Changes to a helical minibinder against a DUF3347 protein

Target, a DUF3347 domain-containing protein from Bacteroidota: MKKYIITALFSLFAIASVSAQLKSDAQVSKLYQNYISIKDALASDNADKTSKAATEFIKTASAIDYKILSEGNVNTLKKDATAISNASDIAVQRETFFNLSDNMIALTKQFKISANPVFVQYCPMADGSWLSNEKKIINPYYGSSMLSCGSVKSEIK

Starting binder, 88 residues: QEDKLLNKELQKEQKMKKKRRKMKKPMAKMFMKIMEKYLRKMRRRRRRNGNGESEEEEEEEEKRIRQLFEEIFEIIWEKMMRIIERRR

The predicted pose of the binder on its target:
Amino acid sequence: MKKYIITALFSLFAIASVSAQLKSDAQVSKLYQNYISIKDALASDNADKTSKAATEFIKTASAIDYKILSEGNVNTLKKDATAISNASDIAVQRETFFNLSDNMIALTKQFKISANPVFVQYCPMADGSWLSNEKKIINPYYGSSMLSCGSVKSEIK
Amino acid sequence: QEDKLLNKELQKEQKMKKKRRKMKKPMAKMFMKIMEKYLRKMRRRRRRNGNGESEEEEEEEEKRIRQLFEEIFEIIWEKMMRIIERRR
């Protein structure tokens, strides 16, 4: 009887642990989707769409369970996204996007941010990295000025 | 207790990257100007010759040329950084 109770408690703990990891990946994955919307808006030279996408990023970041992502981490992400959301000048938005991208890349080390492969891309002329769902290079720092500047540096499975 | 997403090491790295970007910017602007002049000359020659290439073929050729300029930029940047390091 005590042996079966201990086995049942161990199994319940294991199930809860797997469920908690899946929930945390799902919440961070939504944040990644909002990040991609910011990237795509920057690549299209559209400051208004960029600001609106950054607002959605802020909403998602604010809703993340603090047990998944600490208050300090959430505040760091929200600081950059707020600066992007409040800016009307795409150059200011792009300048802030460098740090937001680096922070999102750091998240990939802790979370599975997508069910599909994610690519770390880099443009030497911008000296900036970003995450993409595609191998095709669509540069958010230059937009139409140099849309294809960059290469895939690594793949996150 | 989880550490901050941006710890001191990451913050130092981000500051160094920003400084490096500021140093690269004038050279990147110069390269973009040179590249655009080259592409304009190539488009003018293509129009004069009237070789009938499709828009898709022209886009692919121009993408290859942009990639070549990107590679040359990186090489020259690396050489310039070595010269600066030797002067220290």
């Amino acid at each position: 009887m005590k042996k079966y109770i201990i086995t049942a408690l161990f199994s319940l703990f294991a199930i809860a642990s797997v469920s908690a990891q899946l929930k945390s990946d799902a919440q961070v994955s939504k944040l990644y989707q909002n990040y991609i919307s910011i990237k795509d808006a920057l690549a299209s030279d559209n400051a208004d769409k960029t600001s609106k996408a950054a607002t959605e990023f802020i909403k998602t970041a604010s809703a993340i369970d603090y047990k998944i992502l600490s208050e300090g981490n959430v505040n760091t992400l929200k600081k950059d996204a707020t600066a992007i959301s409040n800016a009307s000048d795409i150059a200011v938005q792009r300048e802030t996007f460098f740090n937001l991208s680096d922070n999102m890349i750091a998240l990939t080390k802790q979370f599975k941010i997508s069910a599909n492969p994610v690519f770390v891309q880099y443009c030497p002329m911008a000296d900036g990295s970003w995450l993409s769902n595609e191998k095709k290079i669509i540069n958010p720092y230059y937009g139409s000025s140099m849309l294809s500047c960059g290469s895939v540096k690594s793949e996150i499975k | 207790q989880e550490d901050k997403l941006l710890n001191k090491e990451l913050q130092k790295e981000q500051k160094m990257k920003k400084k490096r970007r500021k140093m690269k910017k004038p050279m990147a602007k110069m390269f973009m100007k040179i590249m655009e002049k080259y592409l304009r000359k190539m488009r003018r020659r293509r129009r004069r010759n009237g070789n009938g290439e499709s828009e898709e073929e022209e886009e692919e050729e121009e993408k290859r040329i942009r990639q070549l300029f990107e590679e040359i930029f990186e090489i020259i940047w690396e050489k310039m950084m070595r010269i600066i390091e030797r002067r220290r």

The site stretched from a helical face of the target, including N73, F98, D102 and N103, to the region around D127 and loops carrying P124, M125 and residues 142 to 150. The binder's N-terminal loop and first helix lay along the helical face and continued past D127, where the second helix joined them against the loops. All structures and binding effects here are computational predictions that experiments would have to confirm. Each candidate was made from the current lead, initially the starting binder, and compared with it.

Candidate 1 combined E2L, K24A and F31S and performed about as well as the lead in silico. K24, in the first helix, had hydrogen-bonded to target Y122 and the P124 backbone and formed a salt bridge with D127. Alanine gave these up, while the other two positions remained marginal. New contacts, from binder M32 to target M125 and binder W77 to target D127, may have compensated.

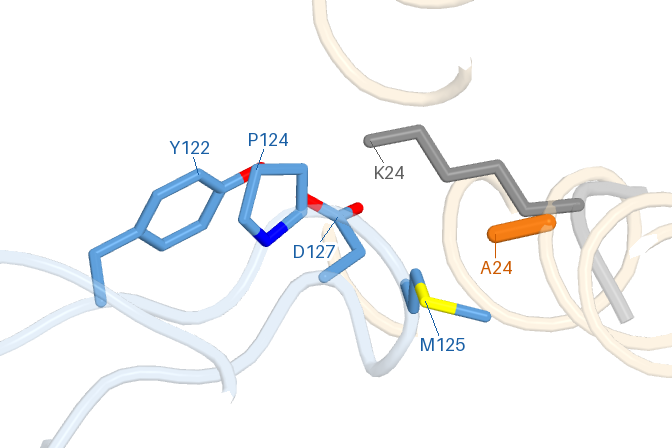
K24A beside target Y122, P124, M125 and D127, with the old side chain gray, the new one orange and target residues blue. Each close-up shows one of several predicted models, with close polar atoms joined by dashes; the description keeps to bonds found in a majority of the models.

Candidate 2, R21M, was a far poorer predicted binder. R21, also in the first helix, had rested against target F98 and D127, and without it the complex could not be modelled reliably. Methionine keeps much of arginine's length but lacks its flat, charged tip, which probably suited an aromatic ring and an acid lying together.

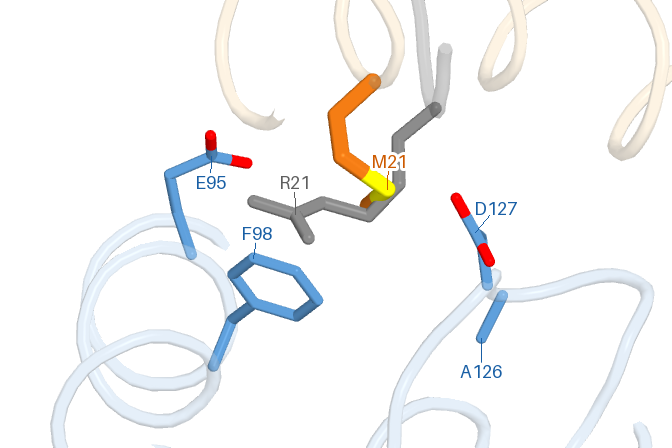
R21M with target E95, F98, A126 and D127.

With E2G, L6A and K63E, candidate 3 matched the lead in silico. In the N-terminal loop, position 2 lost a faint contact with target Q110, and position 6 traded packing against N103 for a brush with N73. Position 63, in the second helix, grazed target S148 with either charge. None of the original side chains seemed essential.

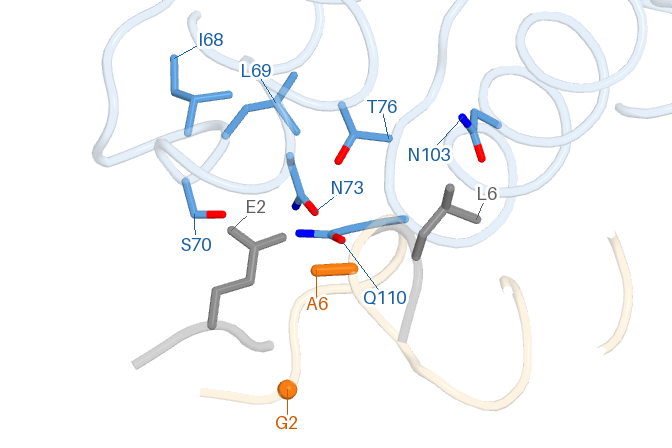
L6A and E2G near target S70, N73, N103 and Q110.

D3E, in candidate 4, left predicted binding essentially unchanged. The longer acid reached toward target I68 and L69 as well as S70 and N73, but this loop position still only skimmed the surface.

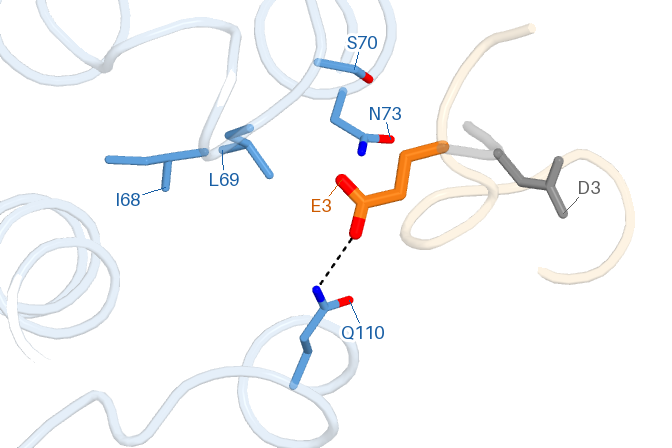
D3E near target I68, L69, S70 and N73.

Candidate 5 carried A28S and was a comparable predicted binder. The first-helix alanine had sat against target M125, and serine hydrogen-bonded to that residue's backbone. The bond brought no net benefit, perhaps because it only repaid the cost of removing a hydroxyl from water.

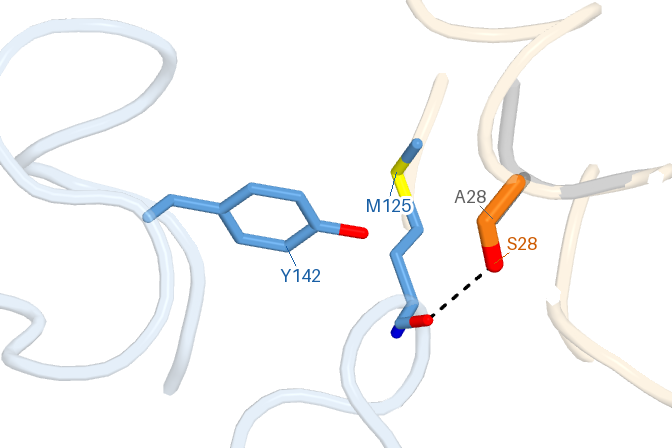
A28S with target M125 and Y142.

L5Y, R21I and F73D together made candidate 6 underperform severely in silico. No dependable binding mode emerged. L5 had nestled among target N73, L77, N103 and L107, and F73, in the second helix, had covered target P124 and M125. A bulky ring at the first spot or an acid at the second could be disruptive, but losing R21 might alone explain the result.

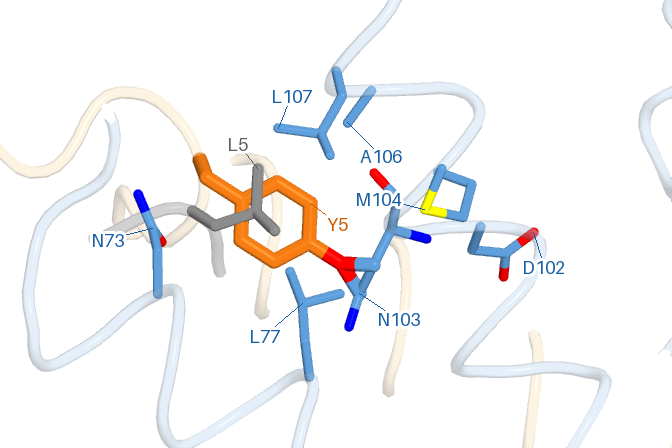
L5Y among target N73, L77, N103 and L107.

Candidate 7, E70R, was a poorer predicted binder. From the second helix, glutamate had fitted against target P124, C149 and G150 and hydrogen-bonded to the G150 backbone. Arginine retained only the C149 contact, suggesting that its size or positive charge fitted this loop badly.

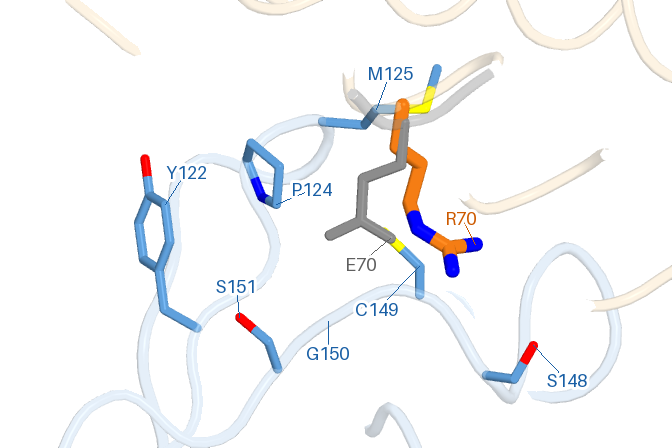
E70R with target P124, C149 and G150.

R21A, in candidate 8, underperformed by a wide margin in silico. Alanine is too short to replace arginine's contacts with target F98 and D127, and the binder's placement again became uncertain. Since both a long and a short nonpolar residue had failed, arginine's head group was probably what mattered.

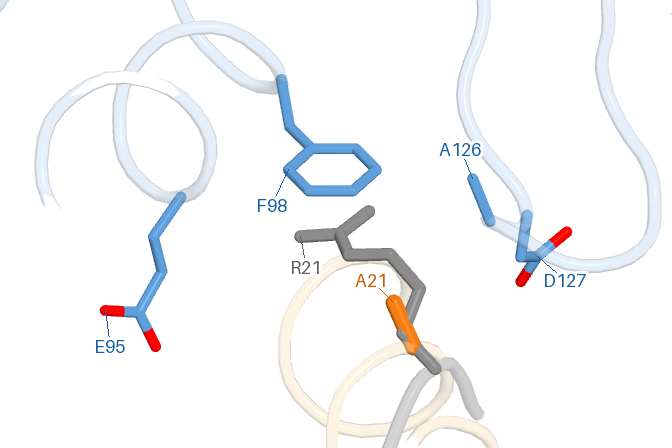
R21A with target E95, F98, A126 and D127.

Candidate 9 introduced K24V and came out level with the lead in silico. Valine lost the lysine's hydrogen bonds and salt bridge and only skirted target residues 124 to 127. Among other shifts, binder K25 paired with target E95. Despite its extensive bonding, K24 appeared replaceable, unlike R21 one turn away.

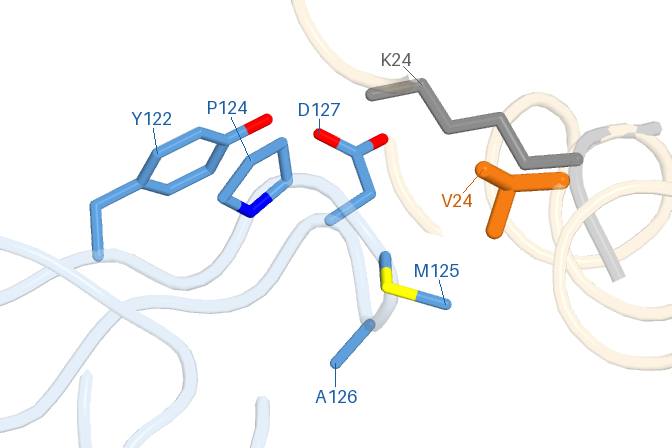
K24V with target Y122, P124, M125 and D127.

E2G alone, in candidate 10, gave neither a better nor a poorer predicted binder. The glutamate's light touch on target Q110 gave way to a hydrogen bond from the glycine backbone to N73, an exchange plausible for a flexible chain end.

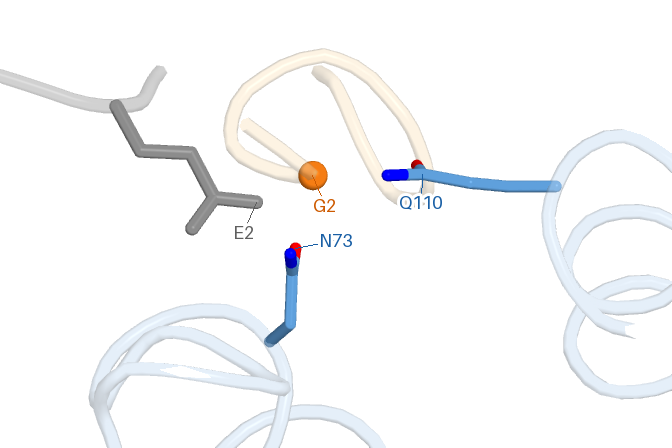
E2G near target N73 and Q110, with the old binder laid onto the new pose.

Candidate 11, L10H, outperformed the lead in silico. The first-helix leucine had made no lasting contact with the target, whereas histidine hydrogen-bonded to N103. The backbones of binder E2 and K4 also bonded to target N73, and K4 met A106, although binder Q14 lost contact with target N99. A polar ring likely suited the asparagine's amide and helped settle the neighboring loop. This became the current lead.

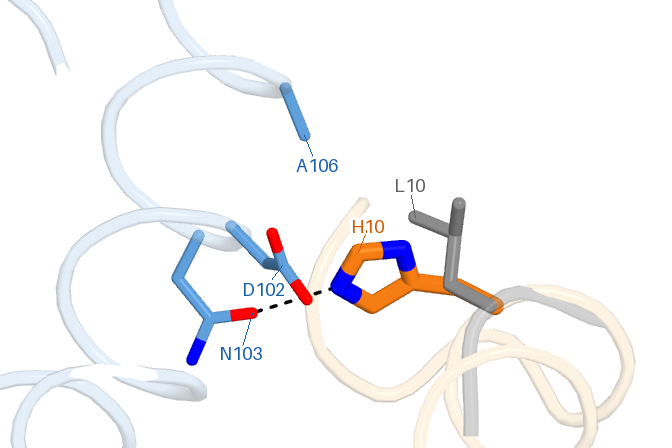
L10H with target D102, N103 and A106.

Candidate 12 added L5M, A28L and F31M and was a much poorer predicted binder. Position 5 left its place by target N73, T76, L77 and N103 for L107, Q110 and F111, and binder K4 lost its hold as the loop shifted. Leucine at 28 reached target Y142 as well as M125, while position 31 stayed peripheral. Loop displacement or crowding at 28 could have been responsible, but the changes were not separated.

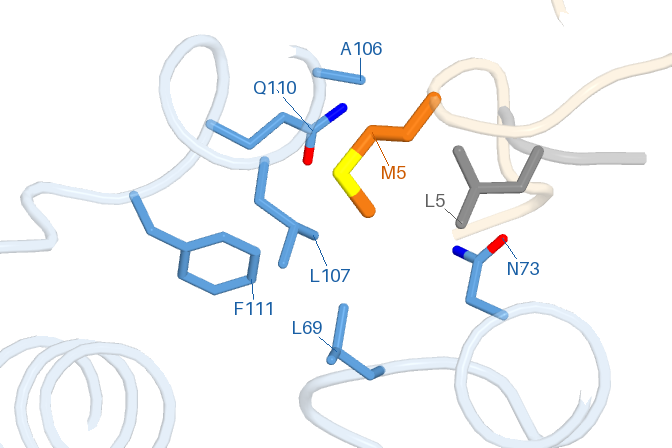
L5M with target N73, L107, Q110 and F111, with the old binder laid onto the new pose.

E2G, R21L and E70K, in candidate 13, underperformed heavily in silico. The model found no trustworthy arrangement for the complex. E2G had been harmless earlier, so the likelier causes were removing R21 from target F98 and D127 and placing another positive side chain near target C149.

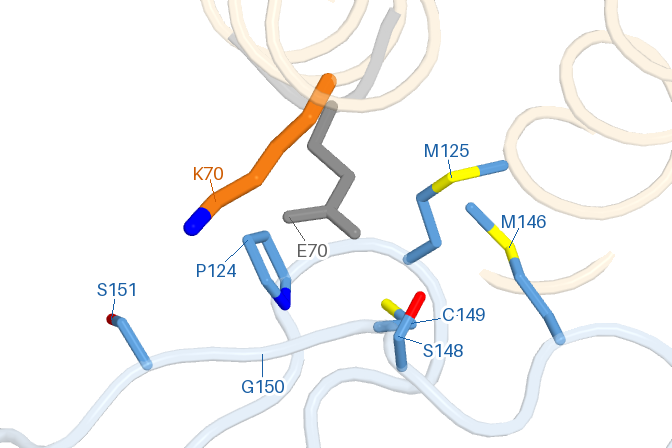
E70K near target M146, C149 and G150, with the variant laid onto the earlier design's pose.

Candidate 14 brought together R21G, K24R and R66Y and was a far poorer predicted binder. Glycine lost target F98 and hardly reached D127. Arginine at 24 kept the bond to the target P124 backbone but lost the Y122 bond and D127 salt bridge. In the second helix, tyrosine at 66 settled against target M146 and S148, which arginine had only brushed. Given the earlier results, R21G was the likeliest cause, especially as glycine also destabilizes helices.

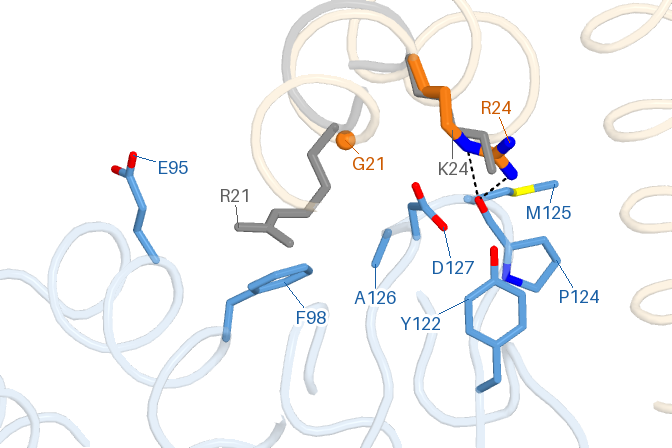
K24R and R21G with target F98, Y122, P124 and D127.

With E2V, L5D and M32P, candidate 15 underperformed in silico. Aspartate abandoned the leucine's partly hydrophobic niche to hydrogen-bond with target S70, and valine at 2 moved to K67 and I68. Proline at 32 kept target Y142 and M146 but lost M125 and S145, and may have strained the first helix. Either that or the rerouted loop could explain the decline.

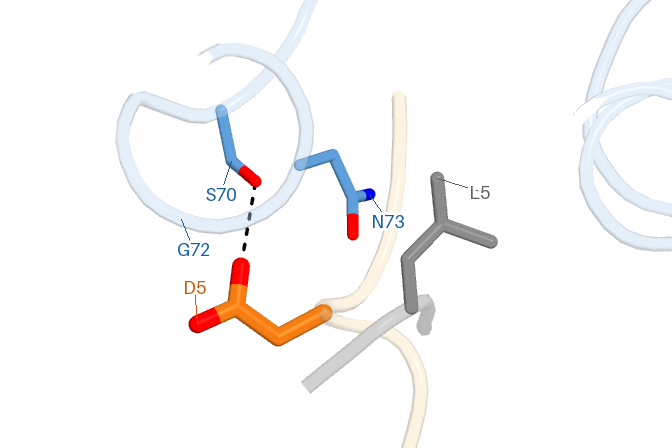
L5D near target S70, G72 and N73, with the old binder laid onto the new pose.

Candidate 16, with M32K, R66Y and E85R, was a better predicted binder. Lysine at 32 lost target M125 and S145 but still lay against Y142 and M146, presumably through its hydrocarbon stem. Tyrosine turned the glancing contacts at 66 into packing against target M146, S148 and C149, and binder M35 gained target M125. Position 85, late in the second helix, stayed clear of the target. The ring at 66 offered the simplest explanation, though no candidate isolated it. All three changes were carried into the new lead.

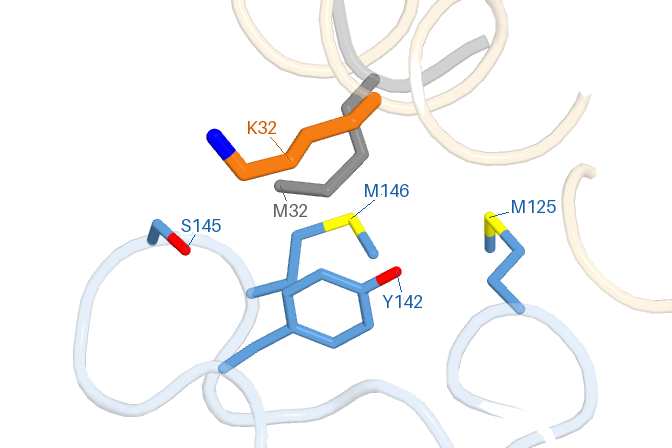
M32K with target M125, Y142, S145 and M146.

L5I, R40E and E70M left candidate 17 on a par with the current lead in silico. Isoleucine moved from the leucine's niche to target L107, and the backbone bonds from the binder's loop to N73 disappeared. Position 40, in the first helix, remained out of contact. Methionine at 70 preserved packing against target P124, C149 and G150 without the hydrogen bond, suggesting that fit mattered more there than the acid. The result also cautioned against blaming earlier losses on loop movement alone.

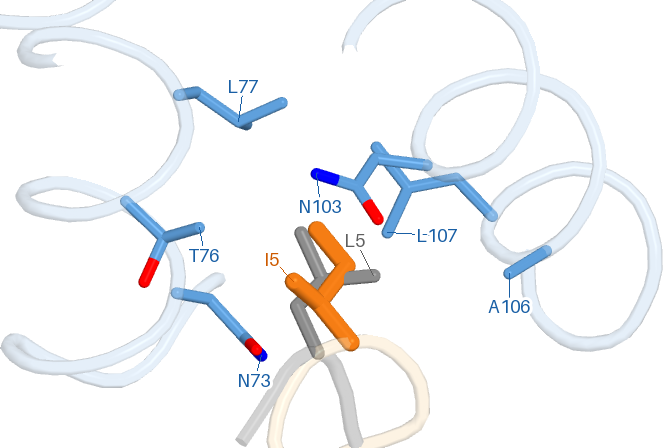
L5I among target N73, L77, N103 and L107.

Candidate 18 tried R20Y, E36Y and Y66F and was a poorer predicted binder. In the first helix, tyrosine at 20 forfeited a salt bridge with target D127, while tyrosine at 36 gained a bond to the target S145 backbone. Phenylalanine at 66 lost target M146 and C149 and only grazed S148. Either the salt bridge or the hydroxyl of Y66 may have mattered.

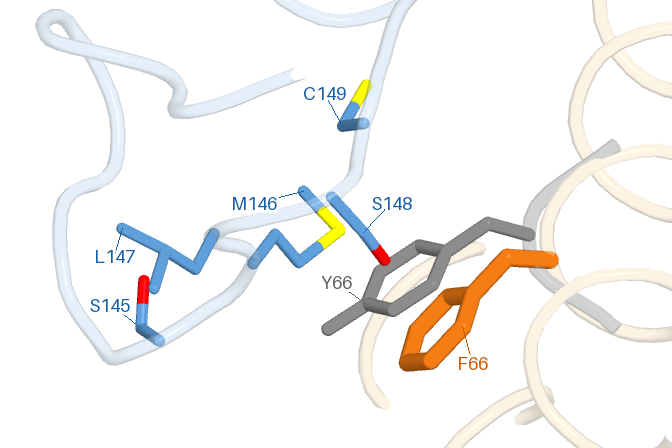
Y66F with target M146, S148 and C149.

The best design overall was candidate 16, which carried L10H, M32K, R66Y and E85R and outperformed the starting binder in silico, with a confidently modelled interface.

Final binder: QEDKLLNKEHQKEQKMKKKRRKMKKPMAKMFKKIMEKYLRKMRRRRRRNGNGESEEEEEEEEKRIYQLFEEIFEIIWEKMMRIIRRRR

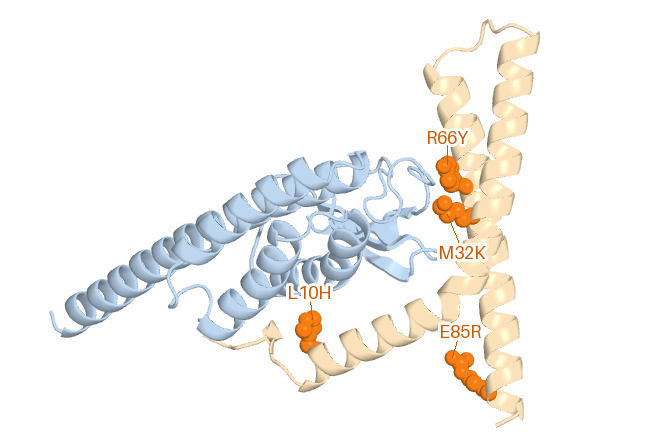
The final complex, with the target pale blue, the binder pale orange and side chains that differ from the start as orange spheres.

For this target, the predictions most clearly favored arginine at binder position 21, against target F98 and D127, since every candidate lacking it fared far worse. They also favored histidine at 10 to bond with target N103. Evidence from combined changes supported tyrosine at 66 against target M146, S148 and C149, arginine at 20 beside D127, and leucine or isoleucine at 5. Position 70 accepted glutamate or, in combination, methionine. The final model also paired binder K17 with target D102 and covered target P124, M125 and M146 with binder F31, M35 and F73, though their individual contributions were untested.

Positions 2, 3 and 24 tolerated substitution, and 28 accepted a small polar residue. The predictions argued against replacing R21 or putting a positive side chain at 70 and, less certainly, against an acid at 5 or 73, bulk at 28 or proline at 32.